Interviewer: The target is a bacterial SET domain protein-lysine N-methyltransferase, with this sequence: MLHIPSLYIAPSPLGGRGVFTSEPLEEGSIIEISPVIVLPAKDLPAIHRTYLHDYYFLWEDGQCAIALGYGSLYNHAEHPVAEYGMDYADQSISFYCIRAIEAGEEITINYIAGGNEKGEIWFEPR

The starting binder is an antibody Fv, numbered sequentially along each chain: VH: QVQLQESGPGLVKPSQTLSLTCSFSGFSISAPQTIVGWIRQPSGKGLEWLAYILWDGAKEYNPSLKSRLTISKDTSKNQVSLKITSVTAADTAVYFCARSFKWRILYWGQGTLVTVSS VL: DIQMTQSTSSLSASVGDRVTITCRASQRIRNRLAWYQQKPGKAVKLLIYEASRLASGVPSRFSGSGSGTDYTLTISSLQQEDFATYFCQQYYDLQVTFGQGTKLEIK

Backbone model:
């Protein structure tokens, strides 16, 4: 598990807890590479009924995954500061800055607009 | 601007197959975490989900209708289709396509009326 | 299958009234509940998710509450544009189900 040492958890204005940085971060830098626990597709209905409903990622083949470290704790924002990329072969999720992030700022991603597979940067041309 | 647009036949005769298509703009149906599906509303009645397809092609169907439903996607056209076989008057409804996040619906299409009548 | 019941099919109220619409689930759904607004000729709109969270762009006169099996949508001061059908949805189960709707008519 690789993450930058400045990450911390605190209450979030977006609800519940969030992941924050105590140091400024540069655009394009890696925030975290989170290993995941991959659950078979038959387990998804059960996980969905639990509190983990808000934390899992959909994985390949109808599976779901729980990211370790901070990886399941980043909050959603429509205009995020970070993106994520899934690596199915290595069973990990990377999180990286899409702009400079100030010290004390919450690290957010847009789960709805998309993630990327490892080595891809998703750019919406709109 | 996320937009969803249903296309359907308007009128279908009993026992035939009803085919519906939803076209999407403002997002890719192949983007990870994407869930797209179909919901219908018979006149004066409640809403009923029909099927969902995930971004990787995984599918779920309403168990009460499963034997008659087929959902598919065409990633090159950014479209999702639904077929309902052996239709009856009970299949007369407004049909909506929808984009969901963890099964709550974020965006709905405008709906297309399908009438099953001789 | 989780049944969602809206016991009131329609109600009438005046502009400025406080309106409540109720929704009951056949089992506990742990606040995995959304409220939608449906107007003729318009796309259905998400109002509330997680029982009480206001969706983006929704006026603050809308609020949601409840827990367990009993949930409520409240409009604190009814406006002319609030004439619509309102329905709830559970997404506790992957086989989602909807309430039958409550039509709000403005006098």
């Amino acid at each position: 598990m690789l993450h930058i040492p400045s990450l911390y958890i605190a209450p979030s204005p977006l609800g519940g807890r969030g992941v924050f940085t105590s140091e400024p971060l540069e655009e394009g830098s890696i925030i975290e590479i989170s290993p995941v626990i991959v659950l078979p597709a038959k387990d998804l209905p059960a996980i969905h009924r639990t509190y983990l409903h808000d934390y899992y990622f959909l994985w390949e083949d109808g599976q779901c995954a729980i990211a370790l470290g901070y990886g399941s704790l980043y909050n959603h924002a429509e205009h995020p500061v970070a993106e994520y990329g899934m690596d199915y072969a290595d069973q990990s999720i990377s999180f990286y800055c899409i702009r400079a992030i100030e010290a004390g700022e919450e690290i957010t991603i847009n789960y709805i607009a998309g993630g990327n597979e490892k080595g891809e940067i998703w750019f919406e041309p709109r | 601007q996320v937009q969803l647009q249903e296309s359907g036949p308007g009128l279908v005769k009993p026992s035939q197959t009803l085919s519906l298509t939803c076209s999407f703009s403002g997002f890719s149906i192949s983007a990870p975490q994407t869930i797209v599906g179909w919901i219908r509303q018979p006149s004066g009645k409640g809403l009923e989900w029909l099927a969902y397809i995930l971004w990787d092609g995984a599918k779920e169907y309403n168990p009460s209708l499963k034997s008659r439903l087929t959902i598919s996607k065409d990633t090159s056209k950014n479209q999702v289709s639904l077929k309902i076989t052996s239709v009856t008057a009970a299949d007369t409804a407004v049909y909506f396509c929808a984009r969901s996040f963890k099964w709550r619906i974020l965006y709905w299409g405008q709906g297309t009326l399908v009438t099953v009548s001789s | 299958d989780i049944q969602m019941t809206q016991s009131t099919s329609s109600l009438s109220a005046s502009v400025g009234d406080r309106v409540t619409i109720t929704c009951r689930a056949s089992q506990r759904i742990r606040n995995r509940l959304a409220w939608y607004q449906q107007k003729p000729g318009k796309a259905v709109k998400l109002l509330i998710y997680e029982a009480s969270r206001l969706a983006s762009g929704v006026p603050s006169r809308f609020s949601g509450s409840g827990s367990g099996t009993d949930y409520t949508l409240t409009i604190s001061s009814l406006q002319q544009e609030d004439f619509a059908t309102y329905f709830c949805q559970q997404y506790y189960d992957l086989q989602v189900t909807f309430g039958q709707g409550t039509k709000l008519e403005i006098k």

Where does it sit?

Designer: On a surface combining the target's helical residues between Leu44 and Tyr55, strand residues including Leu58 and Met86, and a loop around Ile112. The structures and binding effects are plausible, but all are computed rather than measured.

Interviewer: Take phenylalanine in place of VH Trp55, in CDR-H2. Beneficial, detrimental or neutral?

Designer: Beneficial, by prediction. Tryptophan lies against target Trp59 and Tyr88, whereas phenylalanine meets Leu58 and Met86. The smaller ring may fit that hydrophobic patch better. This mutant becomes the baseline, the design we build on and compare against.

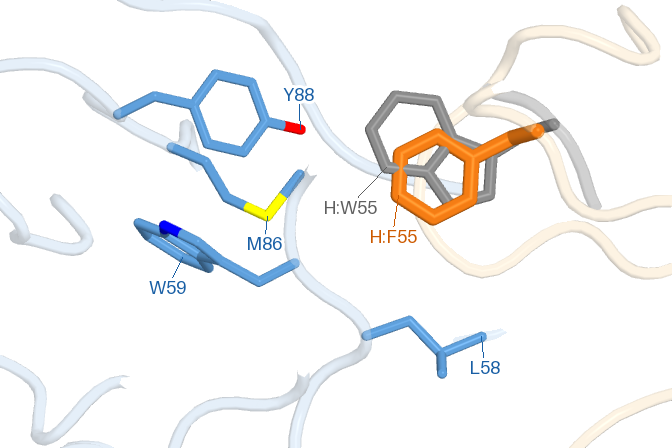
Phenylalanine (orange) in place of VH Trp55 (gray), with target Leu58, Trp59, Met86 and Tyr88 (blue). Throughout, dashed lines are the polar contacts of just the one model drawn; the text follows the consensus of the predictions, so the two can differ.

Interviewer: Does tyrosine in place of VL Glu50, in CDR-L2, fare better or worse than the baseline?

Designer: Worse, as modelled. Glutamate sits near the like-charged target Asp54, but also hydrogen-bonds to His53. Tyrosine loses that bond and only grazes Asp54, so the bond seems to outweigh the repulsion.

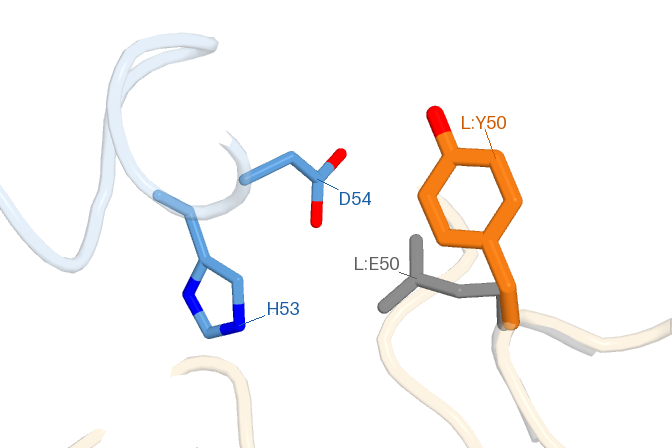
Tyrosine in place of VL Glu50, with target His53 and Asp54.

Interviewer: Does leucine in place of VH Asp56, in CDR-H2, damage the interface?

Designer: No, predicted binding holds. Leucine gives up hydrogen bonds to the backbone of target Asp61 and Gly62, keeps touching Glu60 and reaches Tyr88. Gains and losses apparently cancel, and the baseline stays.

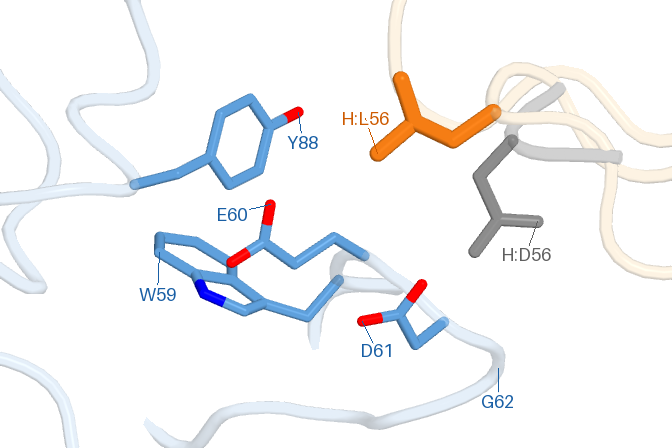
Leucine in place of VH Asp56, with target Glu60, Asp61, Gly62 and Tyr88.

Interviewer: How would you label phenylalanine in place of VH Gln33, in CDR-H1?

Designer: Strongly detrimental to predicted binding. Glutamine rests against target Phe57 and Leu58 and hydrogen-bonds to the Leu58 backbone. Phenylalanine's ring cannot make that bond, a possible cause, although this mutant cannot be placed reliably on the target.

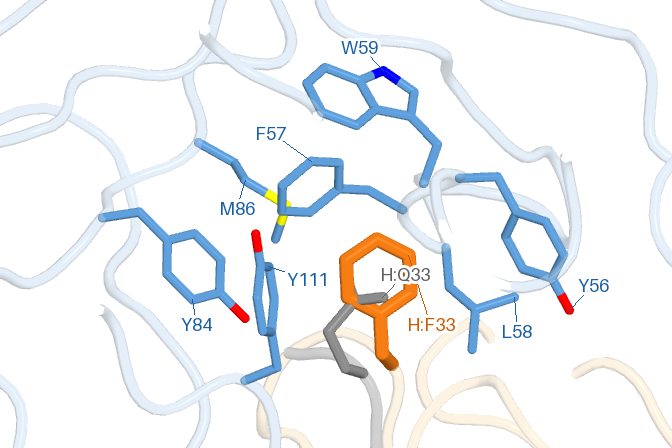
Phenylalanine in place of VH Gln33, overlaid on the baseline pose, with target Phe57 and Leu58.

Interviewer: Is alanine in place of VH Leu106, in CDR-H3, better or worse?

Designer: Worse, by prediction. Leucine presses against target Ile112, which alanine scarcely reaches. Shortening the side chain probably sacrifices useful hydrophobic contact.

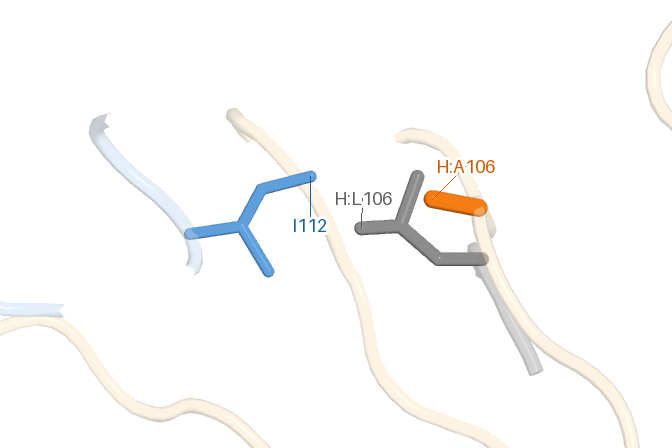
Alanine in place of VH Leu106, with target Ile112.

Interviewer: Would valine in place of VH Pro32, in CDR-H1, do harm?

Designer: No, binding is expected to hold. Valine keeps proline's contacts with target Met86 and Gly115 and adds Tyr84, Gly114 and Glu117. Touching more residues brings no evident gain, so proline stays.

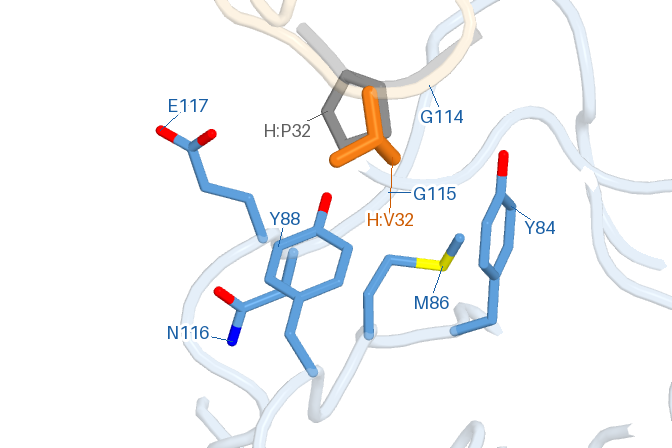
Valine in place of VH Pro32, with target Tyr84, Met86, Gly114, Gly115 and Glu117.

Interviewer: Choose a label for methionine in place of VH Lys102, in CDR-H3.

Designer: Detrimental, with a large predicted loss. Lysine hydrogen-bonds to the backbone of target His53 and Tyr56. Methionine still lies against Tyr56 but makes neither bond, suggesting that lysine's charged amino tip matters beyond its length.

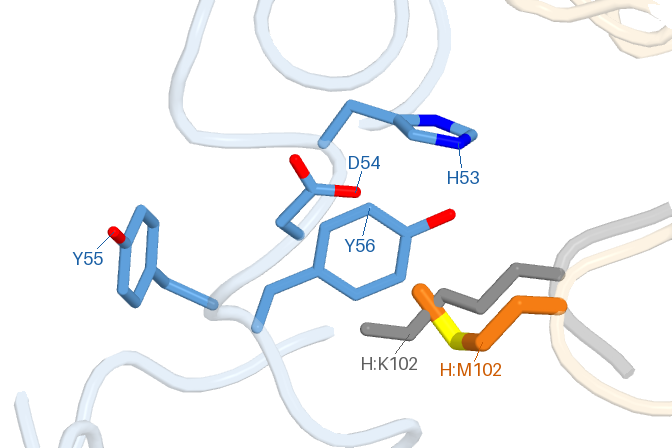
Methionine in place of VH Lys102, with target His53 and Tyr56.

Interviewer: Better or worse with serine in place of VL Arg32, in CDR-L1?

Designer: Modelled binding is worse. Arginine leans on target His53 and hydrogen-bonds to it. Serine appears too short to do either well.

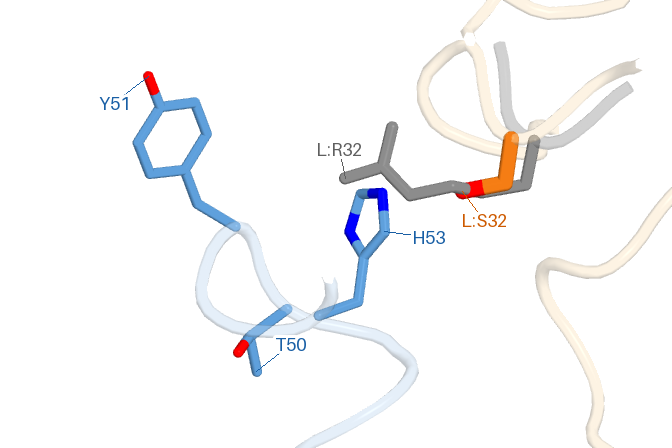
Serine in place of VL Arg32, with target Thr50, Tyr51 and His53.

Interviewer: Does methionine in place of VH Ala31, in CDR-H1, damage the interface?

Designer: No, it is predicted to help. Alanine hardly meets target Ala113, while methionine settles against it, and neighboring VH Pro32 gains contacts with target Tyr84 and Asn116. The longer nonpolar side chain may fill unused space. This mutation joins the baseline.

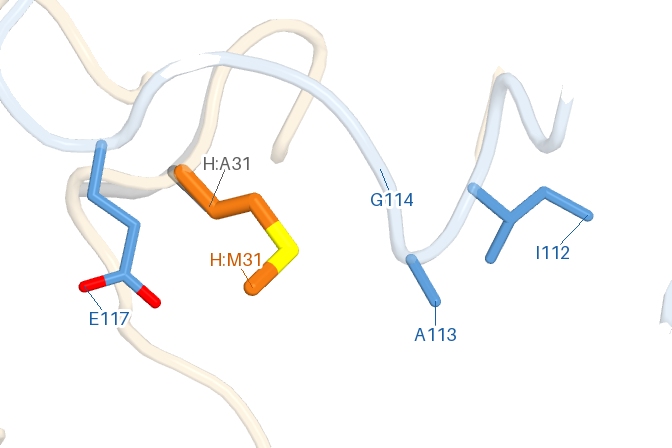
Methionine in place of VH Ala31, with target Ile112, Ala113 and Gly114.

Interviewer: Which label fits serine in place of VL Arg30, in CDR-L1?

Designer: Neutral, as computed. Neither side chain keeps a consistent hold on the target in this comparison, so there is probably little to lose. Arginine stays.

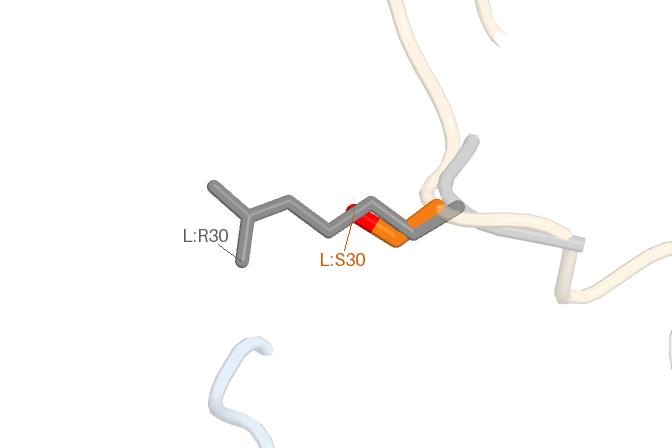
Serine in place of VL Arg30, with no target residue close enough to show.

Interviewer: Is serine in place of VH Asp56 better or worse than the baseline?

Designer: Better, by prediction. Serine keeps the contact with target Glu60 but drops the backbone bonds to Asp61 and Gly62. Elsewhere, VL Arg32 gains a salt bridge to target Asp54, while VH Trp103 and VL Tyr91 meet target His48 and His53, respectively. A small, uncharged polar group may suit this acidic stretch and let other loops settle. Serine is carried forward.

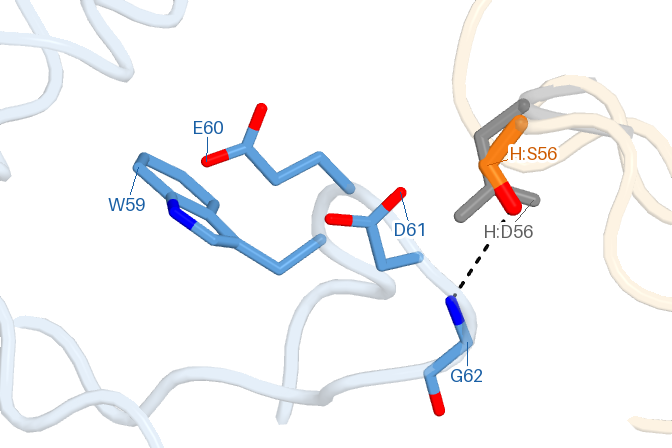
Serine in place of VH Asp56, with target Glu60, Asp61 and Gly62.

Interviewer: Would leucine in place of VH Lys102 hurt the interface?

Designer: Yes, predicted binding suffers greatly. Leucine touches target Tyr56 and Leu58, and its own backbone bonds to Tyr56, but lysine's bonds to the target backbone are gone. VH Trp103 also loses target Leu58. As with methionine, nonpolar contact seems a poor substitute for the amino group.

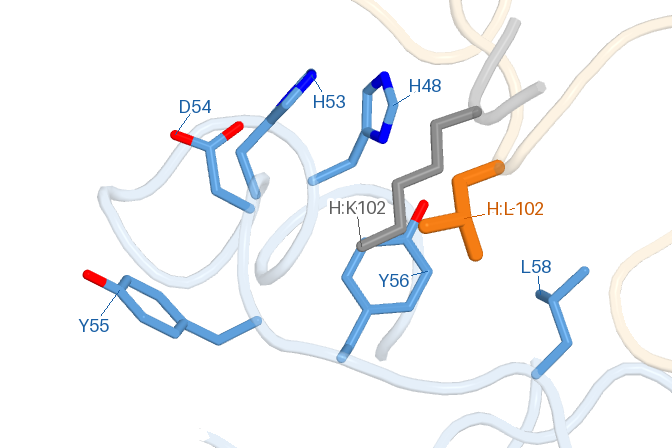
Leucine in place of VH Lys102, with target His53, Tyr56 and Leu58.

Interviewer: Alanine in place of VH Ser56: beneficial, detrimental or neutral?

Designer: Detrimental, as modelled. Serine sits against target Glu60, whereas alanine only brushes it and Trp59. The VL Arg32 salt bridge and the contact between VL Tyr91 and target His53 disappear too. Smallness alone seems insufficient, so the hydroxyl probably contributes.

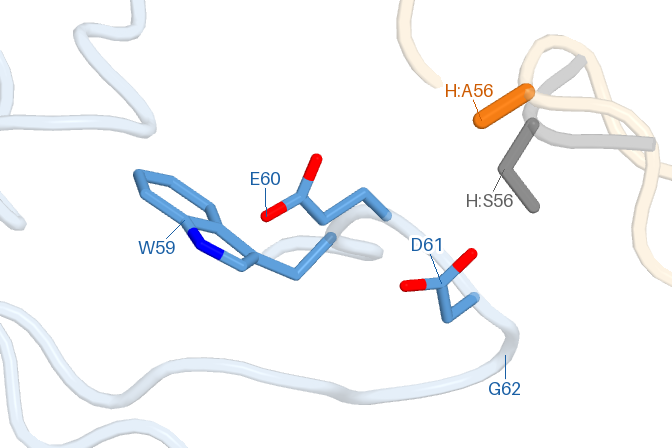
Alanine in place of VH Ser56, with target Trp59 and Glu60.

Interviewer: Tell me how glutamate in place of VL Tyr92, in CDR-L3, compares with the baseline.

Designer: It is predicted to bind less well. Tyrosine lies against target Arg49. Glutamate could in principle pair with that arginine, yet makes only glancing contact with it and His48. The broad ring apparently offers more than an opposite charge.

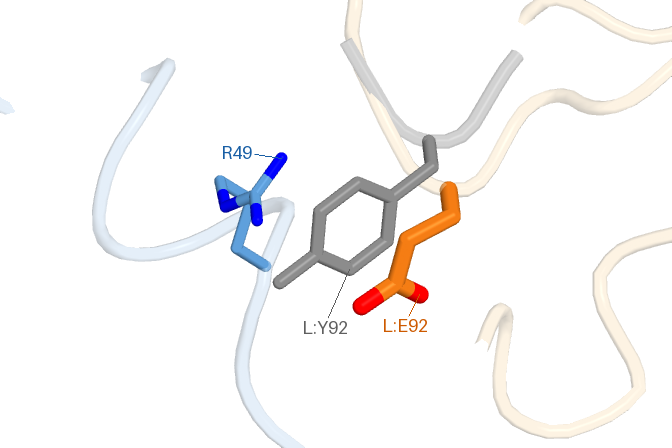
Glutamate in place of VL Tyr92, with target Arg49.

Interviewer: Is leucine in place of VH Gln33 damaging?

Designer: Yes, binding is expected to suffer badly. No dependable pose emerges, so the new contacts are unknown. Leucine is near glutamine's size but, like phenylalanine, has no side-chain group to bond with the target Leu58 backbone, which again points to that bond.

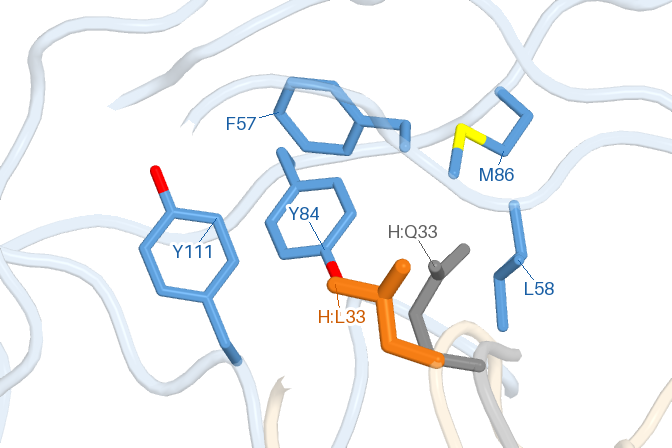
Leucine in place of VH Gln33, with target Phe57 and Leu58.

Interviewer: What label goes to tyrosine in place of VL Leu94, in CDR-L3?

Designer: Severely detrimental, by prediction. Leucine nestles against target Leu44, Pro45 and His48. Tyrosine loses Leu44, the binder shifts, and VH Lys102 loses its bond to target His53. The ring is probably too bulky here.

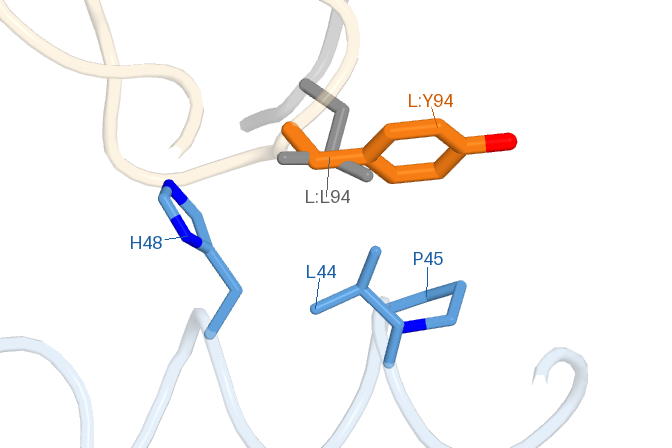
Tyrosine in place of VL Leu94, with target Leu44, Pro45 and His48.

Interviewer: Which design comes out best overall?

Designer: The one carrying VH Met31, Phe55 and Ser56. Its interface is modelled with confidence, and its predicted binding is far better than the starting design's. Its sequence is: VH: QVQLQESGPGLVKPSQTLSLTCSFSGFSISMPQTIVGWIRQPSGKGLEWLAYILFSGAKEYNPSLKSRLTISKDTSKNQVSLKITSVTAADTAVYFCARSFKWRILYWGQGTLVTVSS VL: DIQMTQSTSSLSASVGDRVTITCRASQRIRNRLAWYQQKPGKAVKLLIYEASRLASGVPSRFSGSGSGTDYTLTISSLQQEDFATYFCQQYYDLQVTFGQGTKLEIK

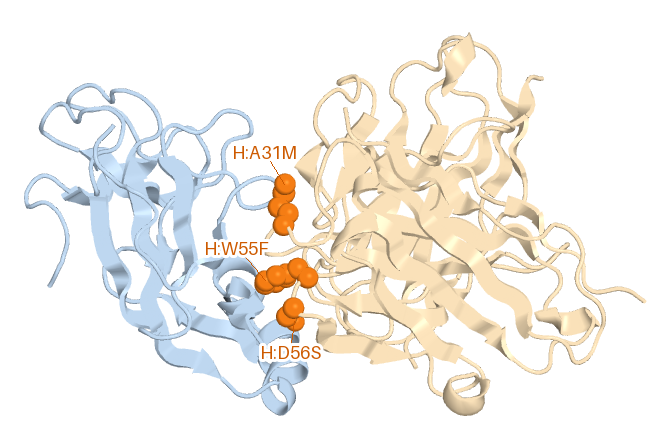
The final complex, with the target pale blue, the binder pale orange and the mutated side chains as orange spheres.

Interviewer: What does this target want from a binder?

Designer: The predictions favor side chains that hydrogen-bond to its backbone, namely glutamine at VH 33 and lysine at VH 102. Around them, they favor well-sized nonpolar groups: VH Met31 on target Ala113, VH Phe55 on target Leu58 and Met86, VH Leu106 on target Ile112, and VL Leu94 beside target Leu44. They also prefer small, polar serine at VH 56, arginine at VL 32 and tyrosine at VL 92.

They argue against nonpolar replacements at VH 33 and 102, a bulky ring at VL 94, and shortening VH Leu106 or VL Arg32. Nor do they reward choosing by charge alone, since removing a repulsion at VL 50 and offering an opposite charge at VL 92 both weaken predicted binding.